Biochemist: Which surface does the nanobody cover on YmgB/AriR, the biofilm development protein from Enterobacterales?

Target: MQIEAEQTVTEISDYLNVRETPTLSEVEILGTVVSGLLSSHYPVSNKAIIEGLVRHLEQETNISNQQGCRNLLELVLLSTQDDVI

Starting nanobody: QVKLQESGGGLVQPGGSLRLSCASSVPISSIAIMGWYRQAPGKQRELVAGIPPGGGTIYADSVKGRFTISRDDAKNTVFLQMNSLTTEDTAVYYCNAYALRRGSLDQYWGQGTQVTVSS

Structural biologist: A largely hydrophobic, helical patch including target L30, V34, L38 and I49, bordered by polar residues and the loop around E20. Both chains are numbered sequentially, without an antibody scheme. The structures and binding effects are all computed, and would need confirming by experiment.

Biochemist: The first step makes S30A in the binder's CDR1 and P53Y in CDR2. What do those positions touch?

Structural biologist: S30 grazes target V27, while P53 rests against V27 and E28. The variant ranks lower, so the start remains the working design. Tyrosine additionally reaches target L24 and alanine brushes T21, so losing proline's rigidity may cost more than the added contact returns.

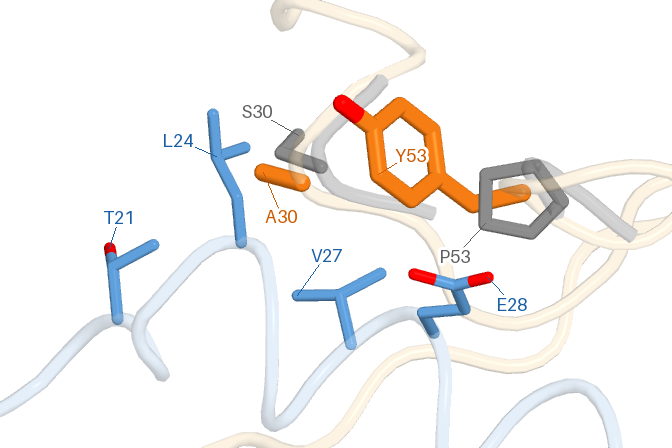
S30A and P53Y beside target T21, L24, V27 and E28, with old side chains gray, new ones orange and target residues blue. These views use one predicted model apiece and draw its polar contacts as dashes; some don't hold up in repeat predictions, and the text doesn't count them.

Biochemist: What about I31V with I33S, both in CDR1?

Structural biologist: I31 skims target V27; I33 lies against V34, S35 and L38. Predicted binding is greatly reduced. Valine keeps the light touch, but serine hardly reaches V34 and L38, and binder P53 and L105 each lose a contact. Uncovering that hydrophobic surface is the likelier cause.

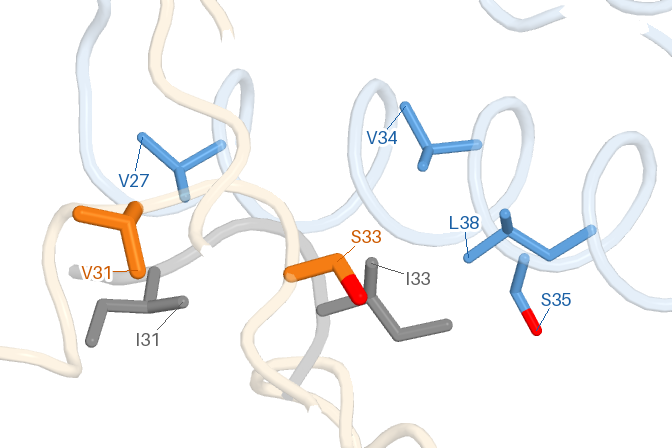
I31V and I33S with target V27, V34, S35 and L38.

Biochemist: And two acids in CDR3, L100D and R102E?

Structural biologist: L100 covers target P22 and L30, and R102 lies along E20. The pair is predicted to be tolerated, ranking about level, and the working design stays. However, the pose changes: D100 forms a salt bridge with target R55, and E102 has no stable partner. That says little about acids in the original pose.

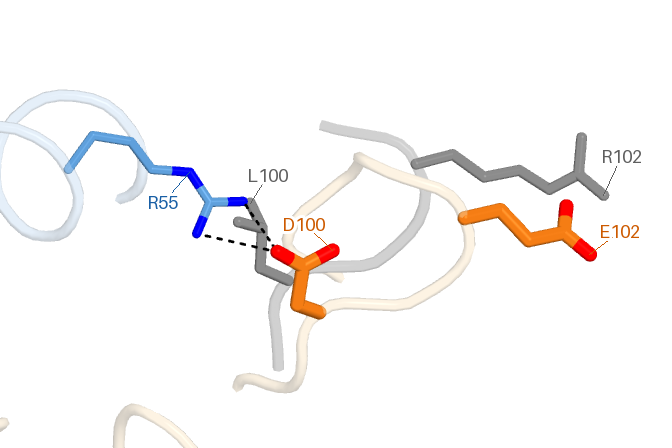
L100D and R102E with target R55, the old binder laid onto the new pose.

Biochemist: How do I58N in CDR2 and S104L in CDR3 fare?

Structural biologist: I58 meets target S35, L38 and S39, while S104 just reaches N46 and S79. This is a poorer predicted binder. Asparagine hydrogen-bonds to S35 and S39 but leaves L38, and leucine settles against S79. Exposed hydrogen bonds may not repay the lost hydrophobic contact.

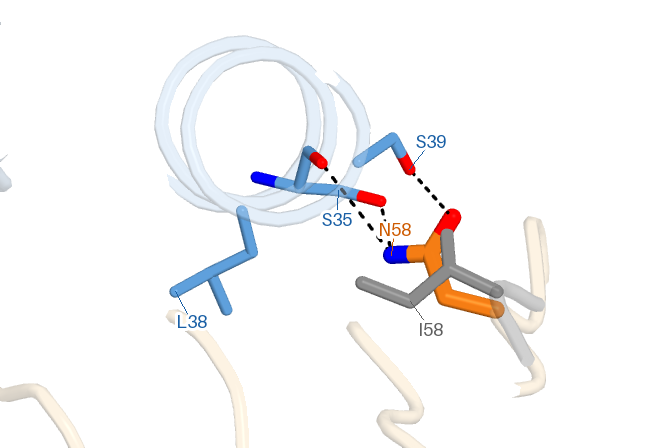
I58N with target S35, L38 and S39.

Biochemist: Suppose we take L100I with S104Q?

Structural biologist: Binder L100 sits on target P22 and L30, with S104 at the edge near N46 and S79. The variant scores below the working design. Isoleucine keeps both partners and adds L75, while glutamine only grazes S79. The contacts don't explain the drop.

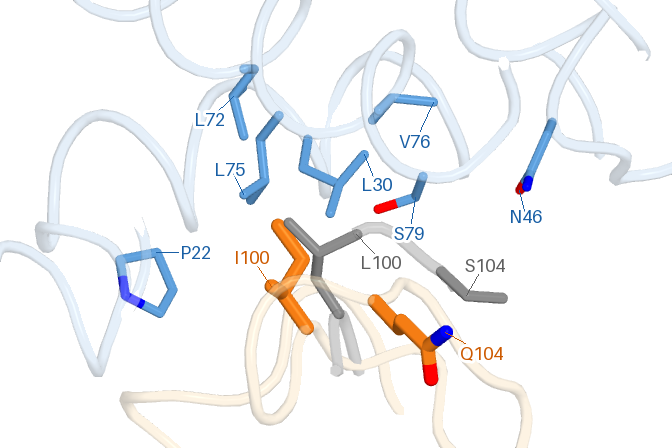
L100I and S104Q with target P22, L30, N46, L75 and S79.

Biochemist: What happens with L100K and G103F?

Structural biologist: Besides that leucine contact with P22 and L30, this involves G103, whose backbone hydrogen-bonds to target S79. The pair is predicted to be severely damaging. No reliable pose emerges; a charge on hydrophobic surface or a ring crowding the loop could be responsible.

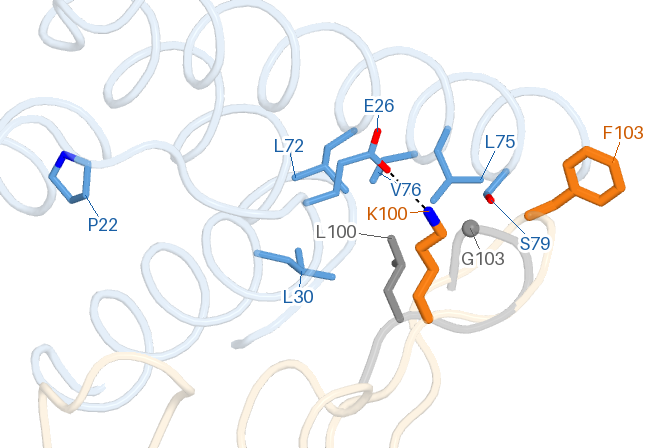
L100K and G103F with target P22, L30, L75, V76 and S79.

Biochemist: And Y98D with L100F, again in CDR3?

Structural biologist: Y98 spans target V34, L38 and V44, and L100 covers P22 and L30. This ranks far lower, and the model cannot place the binder with confidence. Aspartate is a poor chemical match for three aliphatic residues, though phenylalanine's bulk may also matter.

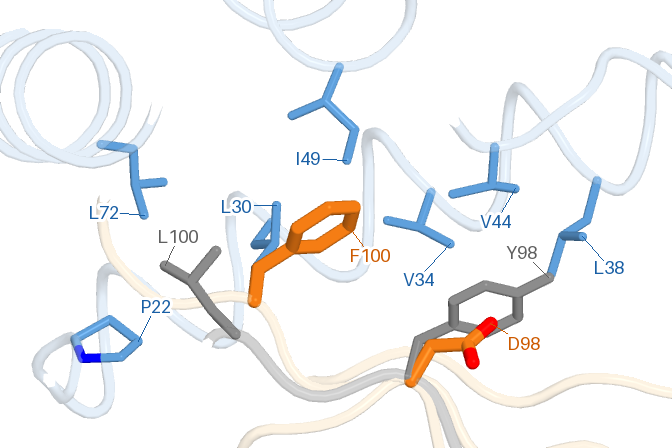
Y98D and L100F laid onto the earlier pose, with target P22, L30, V34, L38 and V44.

Biochemist: What if Y98N accompanies G54Q in CDR2?

Structural biologist: Y98 has those same three partners, and G54 lightly touches target E28. Predicted binding is sharply reduced. Glutamine leans on E28, but asparagine only skims V34 and V44, and binder I58 loses L38. The patch probably needs the large ring.

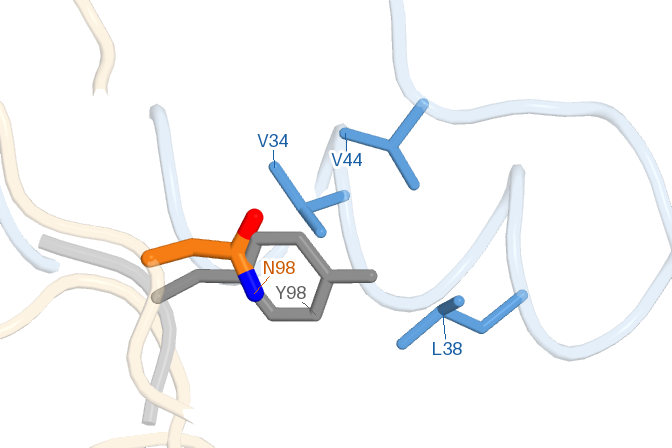
Y98N with target V34, L38 and V44.

Biochemist: Next, I58T with G103K?

Structural biologist: I58 contacts target S35, L38 and S39; G103 bonds to S79. The result is a poorer predicted binder. Threonine retains L38 and hydrogen-bonds to both serines, and binder G56 gains a backbone bond to S35. But K103 merely brushes L75, without the S79 bond, and binder I33 loses L38. Those losses may outweigh the gains.

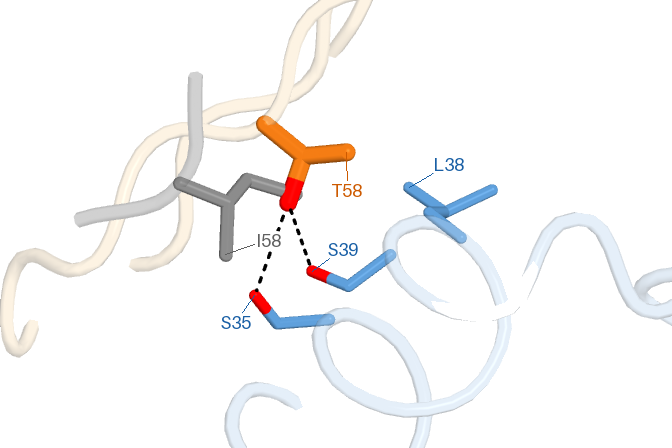
I58T with target S35, L38 and S39.

Biochemist: How about S30T and S104E?

Structural biologist: Both serines are peripheral, S30 by target V27 and S104 by N46 and S79. Together the mutations are predicted to be advantageous, and this becomes the working design. The new side chains touch just as lightly, but binder L100 gains V76, and the G103 and L105 backbones bond to N46, although L105 leaves L30. CDR3 seems to seat better, through either mutation or both.

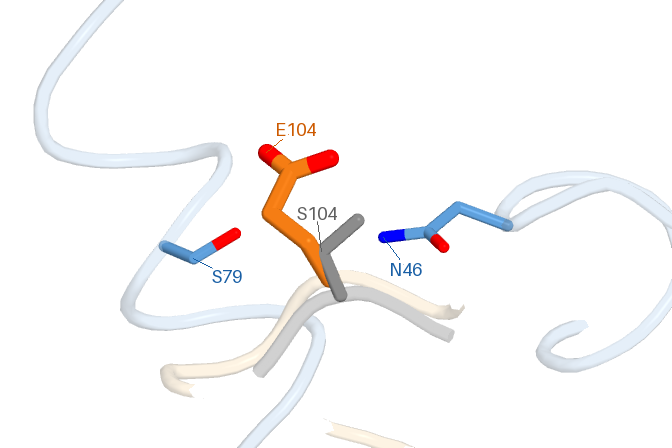
S104E with target N46 and S79.

Biochemist: From there, what do P52I and G56S do in CDR2?

Structural biologist: P52 rests on target G31, and G56 grazes S35. Predicted binding is essentially unchanged, so neither is kept. Isoleucine adds T32 and binder I58 regains S35, while S56 makes no lasting contact. This edge apparently has room for alternatives.

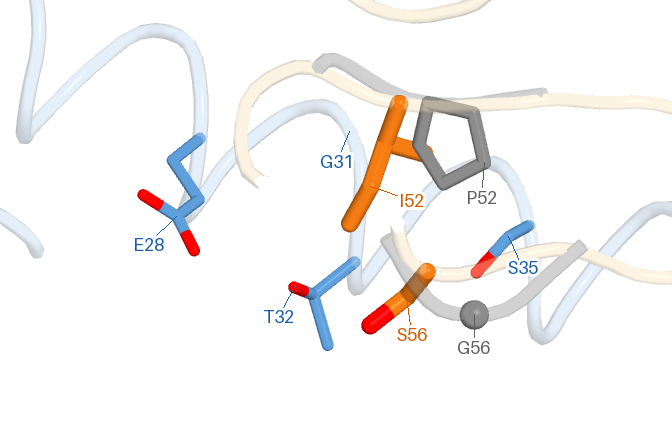
P52I and G56S with target E28, G31, T32 and S35.

Biochemist: And P53Y again, now with L100A?

Structural biologist: P53 meets target V27 and E28, and L100 now covers L30 and V76. The variant scores far below the working design. Tyrosine again adds L24, but alanine scarcely reaches P22, L30 and L75. Despite small gains elsewhere, binder I33 and Y98 lose L38, and G103 loses N46. A gap left at position 100 plausibly loosens the interface.

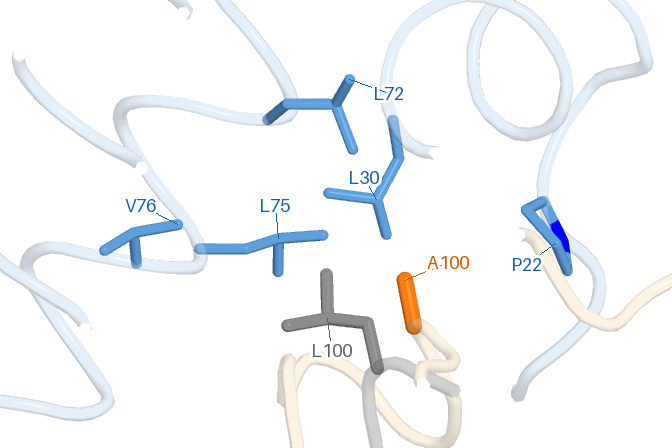
L100A with target P22, L30, L72, L75 and V76.

Biochemist: What about G56S paired with D106N in CDR3?

Structural biologist: G56 skims target S35, and D106 has no regular partner. Predicted binding is improved, and both are carried forward. Serine still only skims S35 and asparagine stays free, so contacts offer no explanation. Removing a negative charge near an acidic target might help.

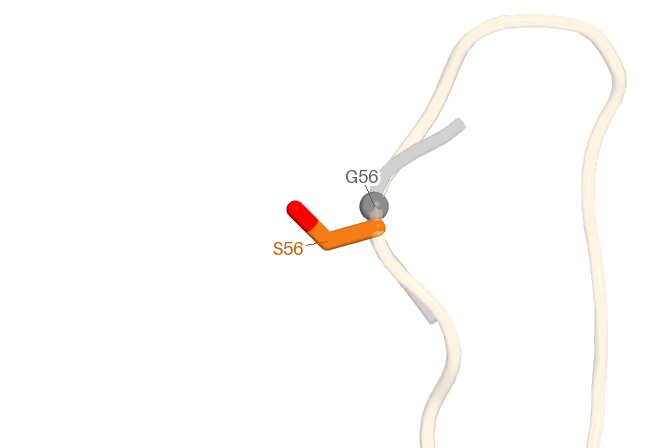
G56S, with no target residue close enough to be drawn.

Biochemist: Then R101I and E104I in CDR3?

Structural biologist: R101 has no consistent contact, and E104 sits lightly by target N46 and S79. This is a better predicted binder and becomes the working design. I101 brushes E20 and T21, while I104 keeps the same faint contacts. Branched side chains may steady the loop, but I can't separate their contributions.

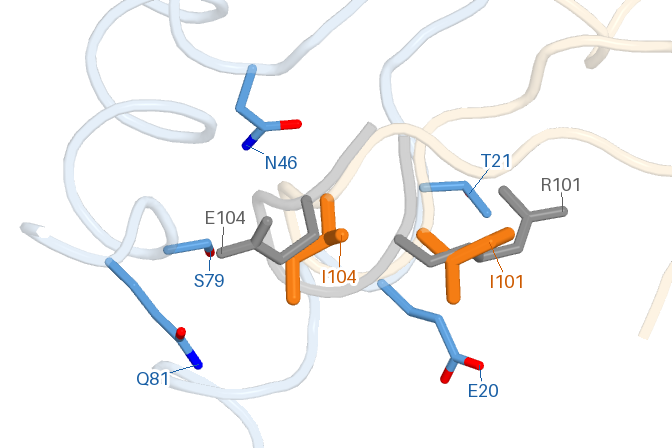
R101I and E104I with target E20, T21, N46, S79 and Q81.

Biochemist: How does P52L with L105D do?

Structural biologist: P52 lies on target G31; in CDR3, L105 presses against I49 and bonds through its backbone to N46. The combination is predicted to be highly damaging, leaving no trustworthy pose. Since position 52 accommodated isoleucine earlier, I suspect the charge beside I49 more.

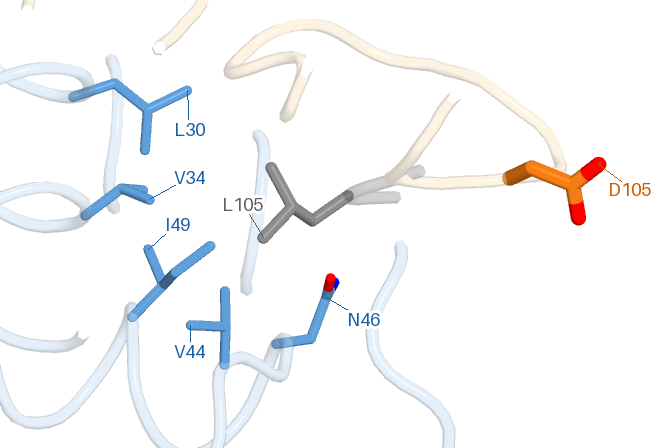
L105D laid onto the earlier pose, with target L30, V34, V44, N46 and I49.

Biochemist: And Y98F with I104L?

Structural biologist: Y98 covers target V34, L38 and V44, while I104 grazes N46 and S79. The pair ranks much lower. Phenylalanine keeps all three partners and leucine moves against S79, but backbone bonds vanish between binder R102 and target E20, and between G103 and N46. Leucine may shift the loop, or the tyrosine hydroxyl may matter.

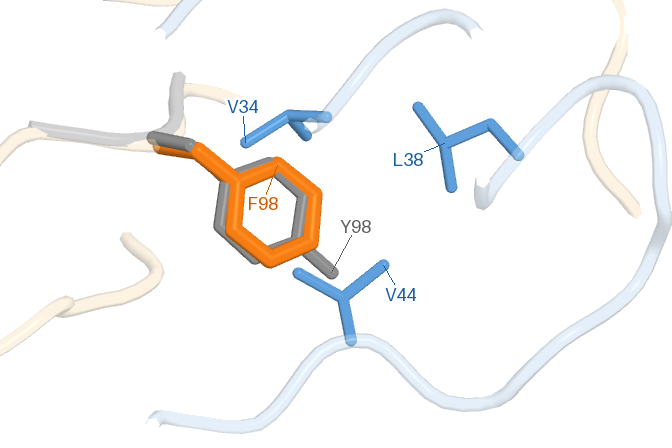
Y98F with target V34, L38 and V44.

Biochemist: What of I101Y and G103E?

Structural biologist: I101 brushes target E20 and T21, and G103 bonds to N46. Predicted binding is strongly reduced. Tyrosine finds no steady partner, and glutamate lies against L75 without the N46 bond. Binder Y98 loses L38, L100 loses V76, and R102 loses its salt bridge to E20. The loop's shape may depend on glycine.

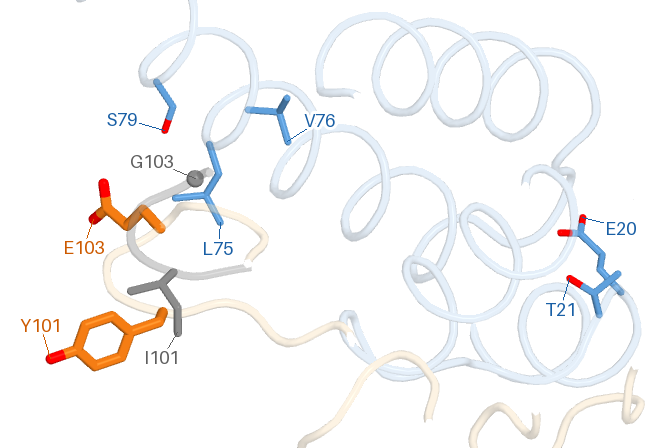
I101Y and G103E with target E20, T21, L75, V76 and S79.

Biochemist: And S56W with L105P?

Structural biologist: S56 just touches target S35, while L105 holds I49 and N46. This is a far poorer predicted binder, with no dependable pose. Proline lacks a backbone NH and restricts the loop, which could break the N46 bond; tryptophan may also be too bulky.

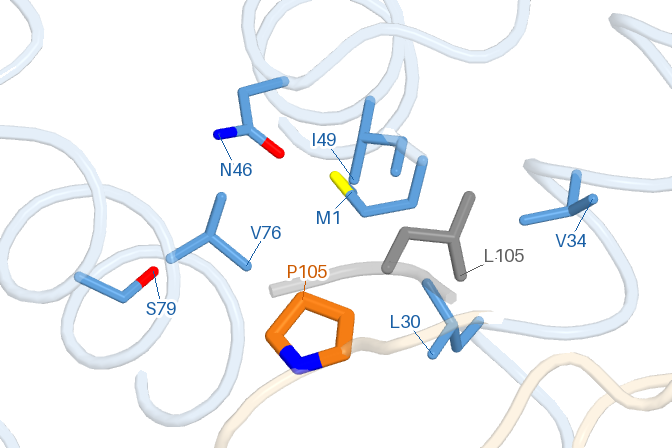
L105P with target L30, V34, N46 and I49.

Biochemist: Which design comes out best overall?

Structural biologist: The one carrying S30T, G56S, R101I, S104I and D106N. It ranks far higher than the start, with a confidently predicted interface.

Final nanobody: QVKLQESGGGLVQPGGSLRLSCASSVPISTIAIMGWYRQAPGKQRELVAGIPPGGSTIYADSVKGRFTISRDDAKNTVFLQMNSLTTEDTAVYYCNAYALIRGILNQYWGQGTQVTVSS

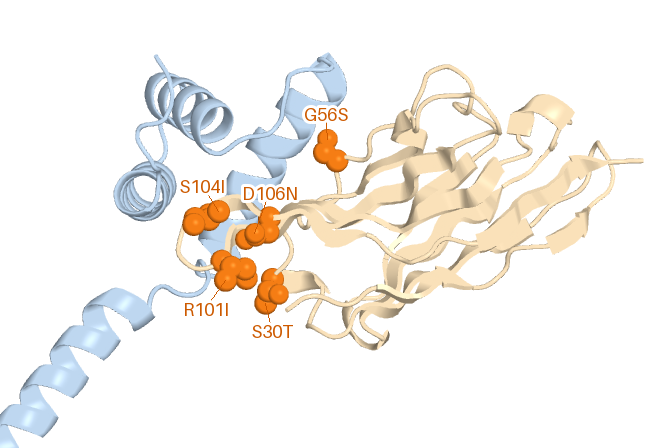
The final complex, with the target pale blue, the binder pale orange and side chains that differ from the start as orange spheres.

Biochemist: So what does this target want from a binder?

Structural biologist: The predictions favor a hydrophobic core: binder I33, I58 and Y98 over the target's V34 and L38 patch, L100 against P22, L30, L75 and V76, and L105 against I49. Around it, they favor glycine at 103, backbone bonds from G103 and L105 to target N46, and arginine at 102 pairing with E20. The gains come from peripheral positions, including isoleucines at 101 and 104, with the core residues retained.

Because mutations come in pairs, individual blame is uncertain. Still, in this pose the predictions argue against small, polar or charged replacements in the core, large side chains at 103, tyrosine at 53, leucine at 104, and anything that disturbs CDR3's backbone hydrogen bonds.